User: The target is a DUF779 domain-containing protein from Microbacterium esteraromaticum, and the binder is a nanobody. Residue numbers simply count along each chain.
Target sequence: MPAQQRPVGTRLTRTERQLMELLCSGTDAQSAIAREQLMQAQWGGYPHAECECFLLTFAGRAGLAPIDHDGGPFAMVEVSAHSETLGFIELWVVDGYLHSVDYMPFGDDHVQIPTRETHELTFAGRG
Starting nanobody, the first parent: QVQLQESGGGLVQAGGSLRLSCAASGRTEGITSYGWFRQAPGTEREFVAAIVLFFDKTYYADSVKGRFTISIDKAKNTVYLQMNSLKPEDTAVYYCAARVSPALSEPHTYWGQGTQVTVSS

This is the structural model for those sequences.
Amino acid sequence: MPAQQRPVGTRLTRTERQLMELLCSGTDAQSAIAREQLMQAQWGGYPHAECECFLLTFAGRAGLAPIDHDGGPFAMVEVSAHSETLGFIELWVVDGYLHSVDYMPFGDDHVQIPTRETHELTFAGRG
Amino acid sequence: QVQLQESGGGLVQAGGSLRLSCAASGRTEGITSYGWFRQAPGTEREFVAAIVLFFDKTYYADSVKGRFTISIDKAKNTVYLQMNSLKPEDTAVYYCAARVSPALSEPHTYWGQGTQVTVSS
């Protein structure tokens, strides 16, 4: 079972925010825009019952520049343990705005999204 | 909706080779990665190989590294698993999986029906 549900529009948890900071850690201009959006991003819900993948939402978008990105995940984080890659966490941008974080495990067994407390998380790149 | 159809399984002697195919159809333009998984009776399904299309990068379980190769023909939306130097412990049902760009209310992972690989000693 995923973590207990919160109302949509609440703050990201510490763990969710740390993951977003890593996903937005690229040195390019679009990652800088993403970091500005992240300052205003709110928790948008869990779209799937079987994982803690989560949506991002905004109370308003005034003053936020859109991210110029198309054609796949905006950024990815590699998940590993004991030097073995276990999967990837993807950050998606839709219509110029941070949209969702999705865990793509290679195995079947995940309820919780990986964290730096449980796994090695390494920025894998910007698209 | 994405549909995956595996083929190429069969019986082969130890040391032999097989090539599995996985044809993807339907709304395939959103696929971000493909993977191969396998399951032997009485065990949990295990990761074999993946190709992450965004980075054009391949990943392998330690047990198959150096023997198996994942590849893709993007024009045909078909993923392959070349399996060389096969061992009896590679015997399993092999499943293809595709990871799809998020649609908020839809599954992110689609699975094929599986194809049996049997490696005799």
């Amino acid at each position: 079972m995923p973590a207990q549900q919160r109302p949509v529009g609440t703050r990201l948890t510490r763990t969710e925010r740390q993951l977003m900071e890593l996903l937005c850690s690229g040195t390019d201009a679009q990652s800088a825009i993403a970091r500005e959006q992240l300052m205003q991003a709110q928790w948008g819900g869990y779209p799937h019952a079987e994982c803690e993948c989560f949506l991002l939402t905004f109370a308003g978008r005034a003053g936020l520049a859109p991210i110029d990105h198309d054609g796949g995940p905006f950024a990815m984080v590699e998940v590993s343990a004991h030097s073995e890659t276990l999967g990837f966490i993807e950050l998606w941008v839709v219509d110029g705005y941070l949209h969702s974080v999705d865990y793509m495990p290679f195995g079947d067994d995940h309820v919780q999204i990986p964290t730096r407390e449980t796994h090695e998380l390494t920025f894998a790149g910007r698209g | 909706q994405v549909q995956l159809q595996e083929s190429g399984g069969g019986l082969v002697q130890a040391g032999g080779s097989l090539r599995l195919s996985c044809a993807a159809s339907g709304r395939t333009e959103g696929i971000t990665s493909y993977g191969w998984f396998r399951q032997a009776p009485g065990t949990e399904r295990e990761f074999v190989a993946a190709i992450v299309l965004f980075f054009d990068k391949t990943y392998y379980a330690d047990s198959v590294k150096g023997r198996f190769t994942i590849s893709i023909d993007k024009a045909k939306n078909t993923v392959y698993l070349q399996m060389n130097s096969l061992k009896p412990e590679d015997t399993a049902v092999y499943y293809c999986a595709a990871r799809v760009s998020p649609a908020l209310s839809e599954p992110h992972t689609y699975w094929g029906q599986g194809t049996q690989v049997t490696v005799s000693s």
Nothing here is measured: the structures are computed, and each reported effect rests on how a structure prediction model scores the interface. To begin, tell me whether H108E, in CDR3, affects how the binder binds the target.

Model: In the parent, H108 packs on the target's H48 and hydrogen-bonds to it. The swap doesn't appear to matter: predicted binding is about the same, so the parent stays as it is. E108 makes no steady contact with the target, so the histidine's contacts disappear without a visible cost. The likely inference is that they contribute little in this parent.

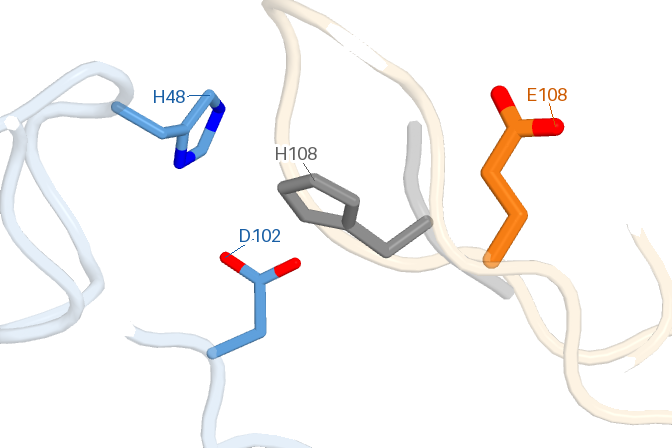
H108E, with the old side chain in gray, the new one in orange, and the target's H48 and D102 in blue. In every panel, a dashed line is a polar contact in that particular model; the text counts only contacts that most of the models share.

User: Next, a double swap: Y59I in CDR2 with L104F in CDR3. Does the pair give this binder better affinity for the target than the parent has?

Model: Y59 packs on the target's T85, F88 and F106, while L104 has no steady contact. No, the predicted affinity is about equal, and the parent is kept. I59 covers the same three target residues, and F104 now packs on the target's W92. Nearby, the binder's F55 picks up R126 and G127 and K57 picks up F88, but F54 gives up M76, R126 and G127. Isoleucine is greasy enough to replace the tyrosine's packing, which may be why little changes, though the two swaps can't be separated.

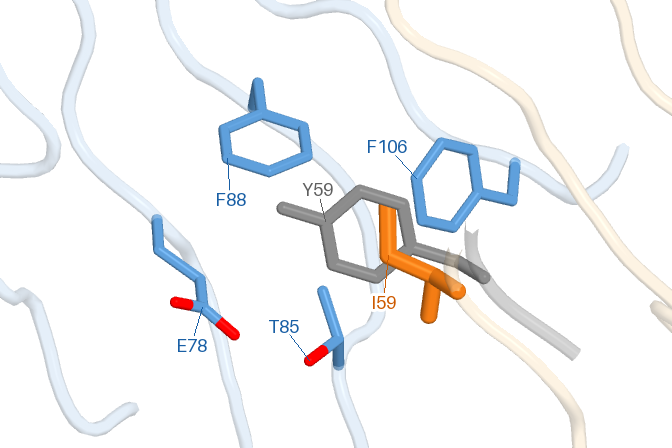
Y59I beside the target's E78, T85, F88 and F106.

User: Back to position 108, this time with an aromatic ring. Would H108Y be a gain or a loss for binding to the target?

Model: The residue being replaced is the same H108, packed on and hydrogen-bonded to the target's H48. Neither one: binding is predicted to stay about level, and the parent doesn't change. The modelled pose shifts, and Y108 only grazes the target's M104 and F106. Elsewhere, the binder's R99 gains a salt bridge with the target's E90 while T32 loses its hydrogen bond to that same residue. One polar contact traded for another may explain the balance.

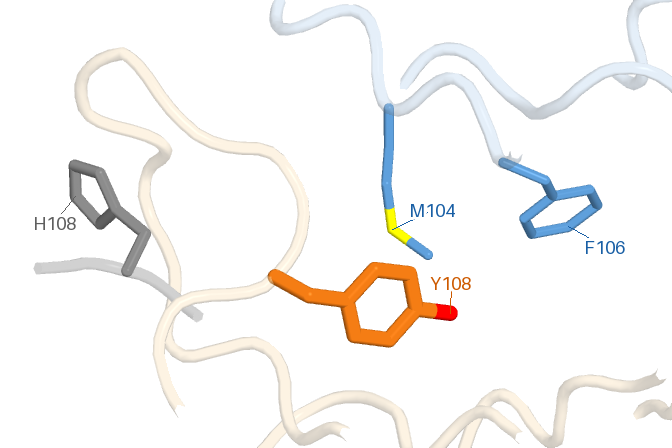
H108Y near the target's M104 and F106, with the old binder laid onto the new pose.

User: Now a smaller side chain in CDR2. Is the V52A variant better, worse, or the same as the parent for binding the target?

Model: V52 packs on the target's M76 and F88. The variant is predicted to be far better, so V52A is carried forward into a new parent. A52 still packs on both residues. The larger change is next door: the binder's F55 now also packs on P73, A75 and R126, although F54 loses M76 and R126, and T32 loses its hydrogen bond to E90. A plausible reading is that the shorter side chain makes room for F55 to settle more fully against the target.

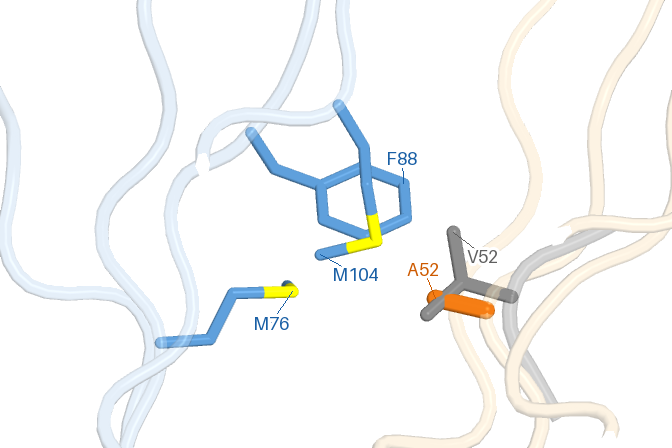
V52A facing the target's M76, F88 and M104.

User: With A52 in the parent, tell me whether K57E, also in CDR2, affects how the binder binds the target.

Model: In this parent, K57 forms a salt bridge with the target's E78 and packs on A124. It seems to: binding is predicted to weaken by a large margin, and the swap is dropped. E57 has no steady contact with the target. The binder's Y59 also loses its packing and hydrogen bond with E78, and A52 loses F88. Charge offers a simple inference, since a negative side chain replaces a positive one near the target's negative E78, turning attraction into repulsion.

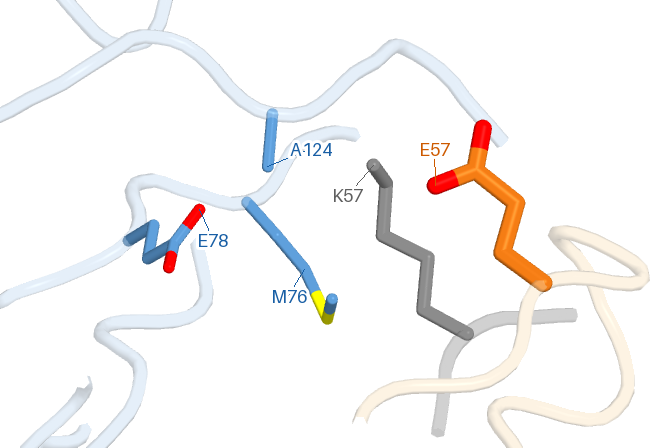
K57E near the target's M76, E78 and A124.

User: On to CDR1. Does T32Y give this binder better affinity for the target than the parent has?

Model: T32 packs on the target's W92. No, the predicted affinity is far poorer, and T32 stays. Judged by its own contacts, Y32 looks good: it packs on the target's P73, E90, W92 and M104 and hydrogen-bonds to E90. But the pose shifts, and contacts are lost elsewhere: A52 with F88, Y59's hydrogen bond to E78, and R99's salt bridge with D102. Perhaps the bulky ring fits only by moving the binder, at the expense of those contacts.

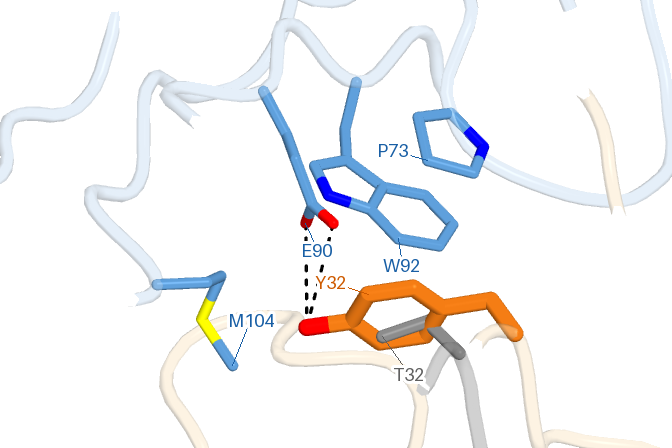
T32Y among the target's P73, E90, W92 and M104.

User: Two glycines in CDR3 next: L104G together with E106G. Would the pair be a gain or a loss for binding to the target?

Model: Neither L104 nor E106 has a steady contact with the target. A gain, by prediction, and a plain one, so both glycines join the parent. Yet the contacts don't explain it: G104 comes lightly near the target's P47 and H48, G106 lightly near H48, and R99 even loses its salt bridge with D102. Glycine's flexibility may let the loop settle more easily, but that is only an inference, and the model doesn't show which of the two swaps matters.

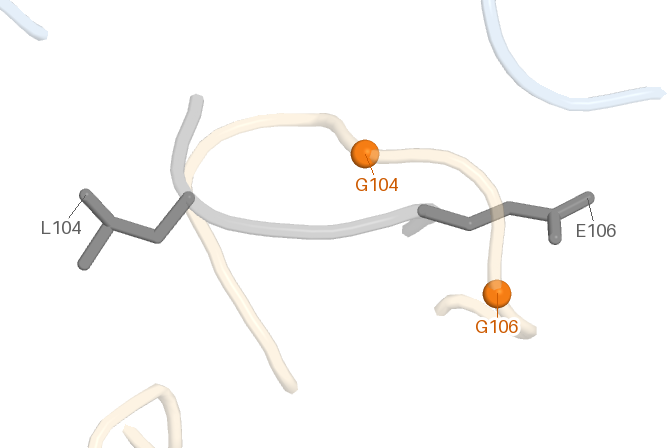
L104G and E106G, with the old binder laid onto the new pose and no target residue close enough to draw.

User: Staying in CDR3, take A103R with P107T. Is this variant better, worse, or the same as the parent for binding the target?

Model: A103 lightly touches several target residues, namely P47, H48, L55, H99, S100 and D102, while P107 has no steady contact. The computed answer is about the same, so neither swap is kept. That is despite new contacts: R103 forms a salt bridge with the target's D70 and packs on W92, and T107 packs on D102 and M104. A52 also gains M76, while Y59 loses F88. Opposite charges suit R103 and D70, but any benefit may be offset by the cost of holding a long, flexible side chain in place.

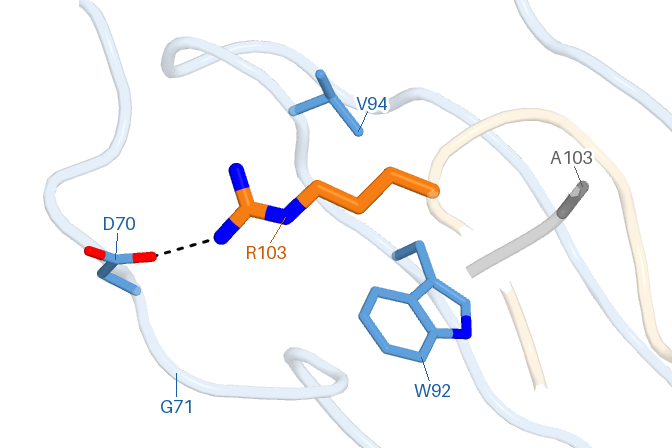
A103R near the target's D70, G71, W92 and V94, with the old binder laid onto the new pose.

User: Tell me whether trimming CDR2 at two places, A52G plus F54V, affects how the binder binds the target.

Model: A52 packs on the target's F88, and F54 packs on G72 and P73. It seems to: binding is predicted to become far weaker, and the parent keeps A52 and F54. The model can't place this variant with any certainty, so there are no new contacts to interpret. Both swaps remove hydrophobic surface, and F54V also removes an aromatic ring, which may leave too little to hold this part of the binder in place. The share of each swap is unknown.

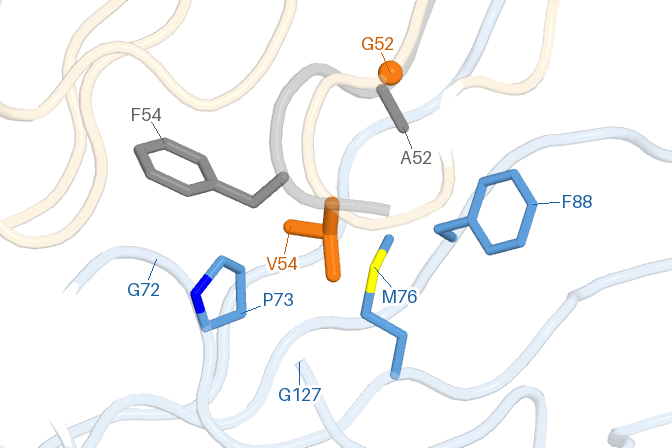
A52G and F54V with the target's G72, P73, M76, F88 and G127.

User: Try T32Y again, now combined with G104L, which puts leucine back at 104. Does that give better affinity for the target than the parent has?

Model: T32 packs on the target's W92, and G104 only skims P47 and H48. No, much poorer affinity is expected, and the parent is unchanged. Y32 packs on the target's P73, E90 and W92, L104 has no steady contact, and the pose shifts again. R99 regains its salt bridge with D102, but that doesn't rescue the variant. Since T32Y alone was also far worse in an earlier parent, tyrosine's bulk is a likely cause here too; what G104L adds can't be told.

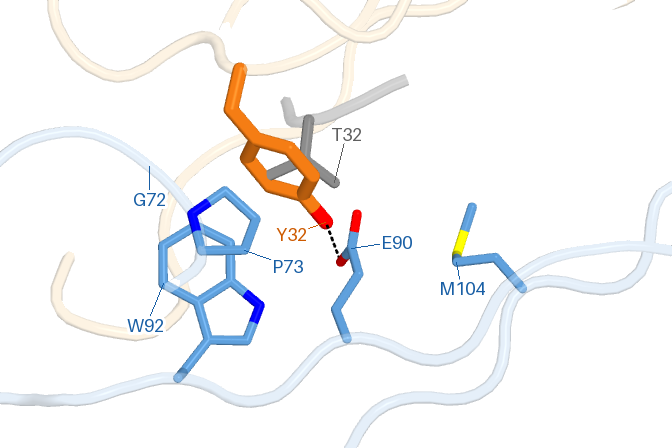
T32Y, from the variant that also carries G104L, with the target's G72, P73, E90, W92 and M104.

User: What about removing a charge in CDR3? Would R99Q be a gain or a loss for binding to the target?

Model: R99 packs on the target's M104, and its side chain hydrogen-bonds to the backbone of Y103. Neither one: predicted binding is about the same, and R99 remains. Q99 still packs on M104 and hydrogen-bonds to the backbone of P105 instead. P107 gains packing on D102, while K57 loses M76. Glutamine is also long and polar, so it can probably do much the same job without the charge.

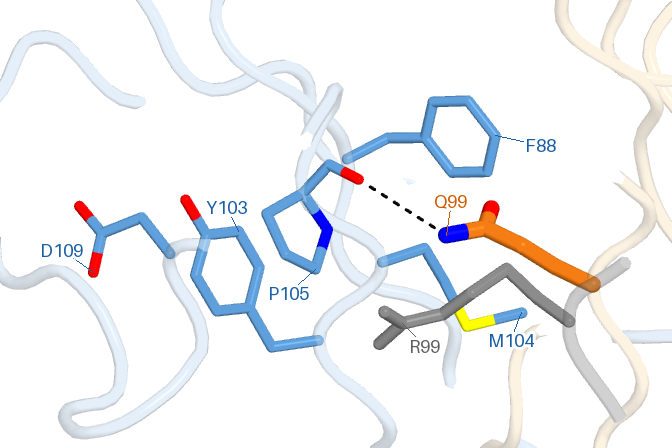
R99Q with the target's F88, Y103, M104, P105 and D109.

User: Two positions along, is the S101G variant better, worse, or the same as the parent for binding the target?

Model: S101 packs on the target's W92 and hydrogen-bonds to D102. Better, according to the prediction, so G101 enters the parent. G101 itself only brushes W92 and D102, so the gain doesn't come from its own contacts. Around it, T32 now packs on P73 and hydrogen-bonds to E90, and R99 packs on P105. A flexible glycine may let the neighboring residues find better positions.

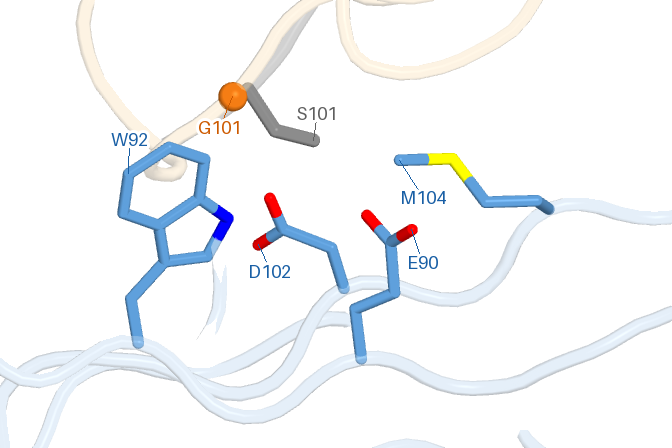
S101G with the target's E90, W92, D102 and M104.

User: With G101 now in place, tell me whether R99Q affects how the binder binds the target.

Model: R99 now packs on the target's M104 and P105, and its side chain hydrogen-bonds to the backbone of P105. It doesn't appear to: the modelled binding is about the same, and the parent stands. Q99 keeps only the packing on M104. H108 picks up C53 and loses D102. As in the earlier parent, M104 is covered by either side chain, which may be what counts most at this position.

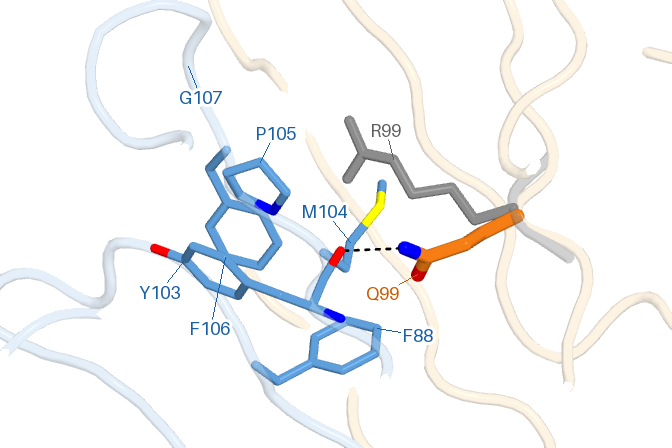
R99Q, in the parent carrying G101, with the target's F88, Y103, M104, P105, F106 and G107.

User: Does E29F, in CDR1, give this binder better affinity for the target than the parent has?

Model: E29 has no steady contact with the target. No, about equal affinity is predicted, and E29 is kept. F29 has no steady contact either. Small changes appear elsewhere: T32 packs on E90, and F37 moves from F106 to G107 and D108, while S33 loses F88 and F55 loses P73. A side chain that doesn't reach the target would be expected to have little direct effect.

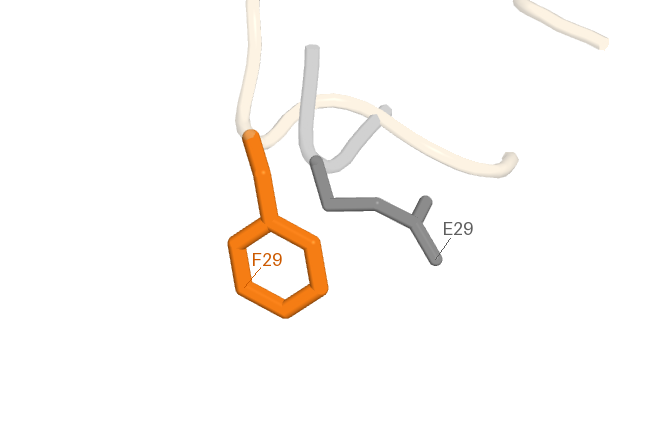
E29F, with no target residue close enough to draw.

User: Last, would G101P be a gain or a loss for binding to the target?

Model: G101 only brushes the target's W92 and D102. A loss, and a large one by prediction, so G101 stays. P101 does pack on W92, and R99 gains a salt bridge with D102. Against that, R99 loses its packing on P105 and its hydrogen bond to that residue's backbone, and A103 loses its backbone hydrogen bond to D102. Proline is rigid where glycine is flexible, so it may hold the loop in a less suitable shape.

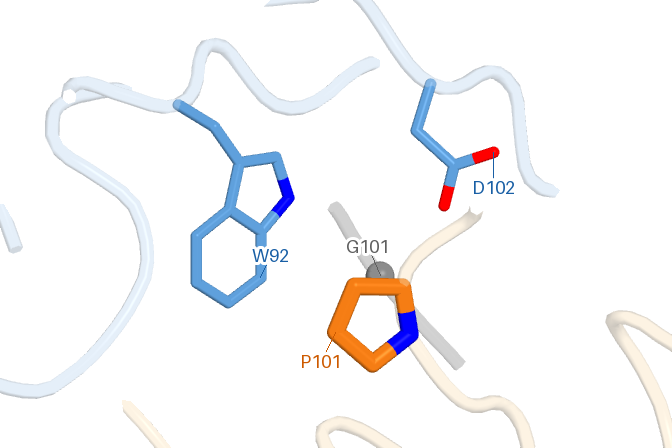
G101P with the target's W92 and D102.

User: Which design comes out best, and what does this target want from a binder?

Model: The best is the parent carrying V52A, L104G, E106G and S101G, predicted to bind far better than the starting nanobody.
Final design: QVQLQESGGGLVQAGGSLRLSCAASGRTEGITSYGWFRQAPGTEREFVAAIALFFDKTYYADSVKGRFTISIDKAKNTVYLQMNSLKPEDTAVYYCAARVGPAGSGPHTYWGQGTQVTVSS

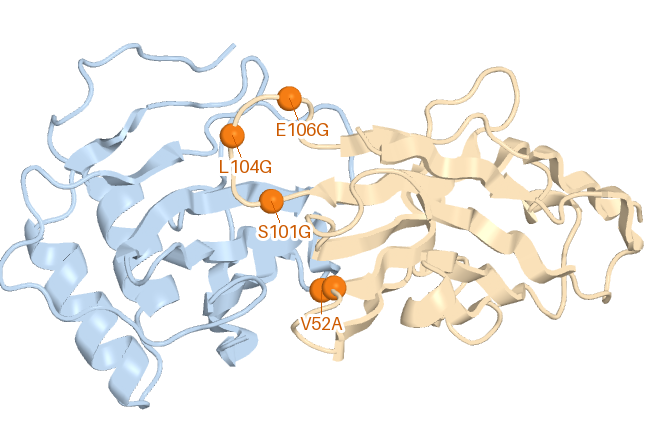
The whole final complex, with the target in pale blue, the binder in pale orange, and the side chains that differ from the start as orange spheres.

The target offers a largely hydrophobic surface, including P73, M76, F88, W92 and F106, dotted with the acidic residues E78, E90 and D102. CDR2 carries much of the modelled interface. The predictions favor a small side chain at 52: alanine beats valine, while glycine there has been tried only alongside F54V, in a variant that fares far worse. F55 spreads across P73, M76 and R126 among others, so keeping it seems sensible, though it is never varied. At 57 they favor a positive charge facing E78, and a negative one is to be avoided. Y59 packs on F88 and F106; isoleucine looks tolerable there, but only in the starting parent and together with L104F.

In CDR1, the small, polar T32 fits beside W92 and E90, and tyrosine is best avoided even though it makes more contacts of its own. In CDR3, glycine is favored at 101 over serine and especially over proline. Glycines at 104 and 106 help as a pair, with their separate shares unknown. Position 99 accepts arginine or glutamine, and 108 accepts histidine, glutamate or tyrosine, at least in the starting parent.

The broader lesson is that a swap's own contacts can mislead. Y32 and P101 both gain packing and are predicted to be far worse, while G101 gives up contacts and is predicted to be better. What matters is whether the whole interface still fits together.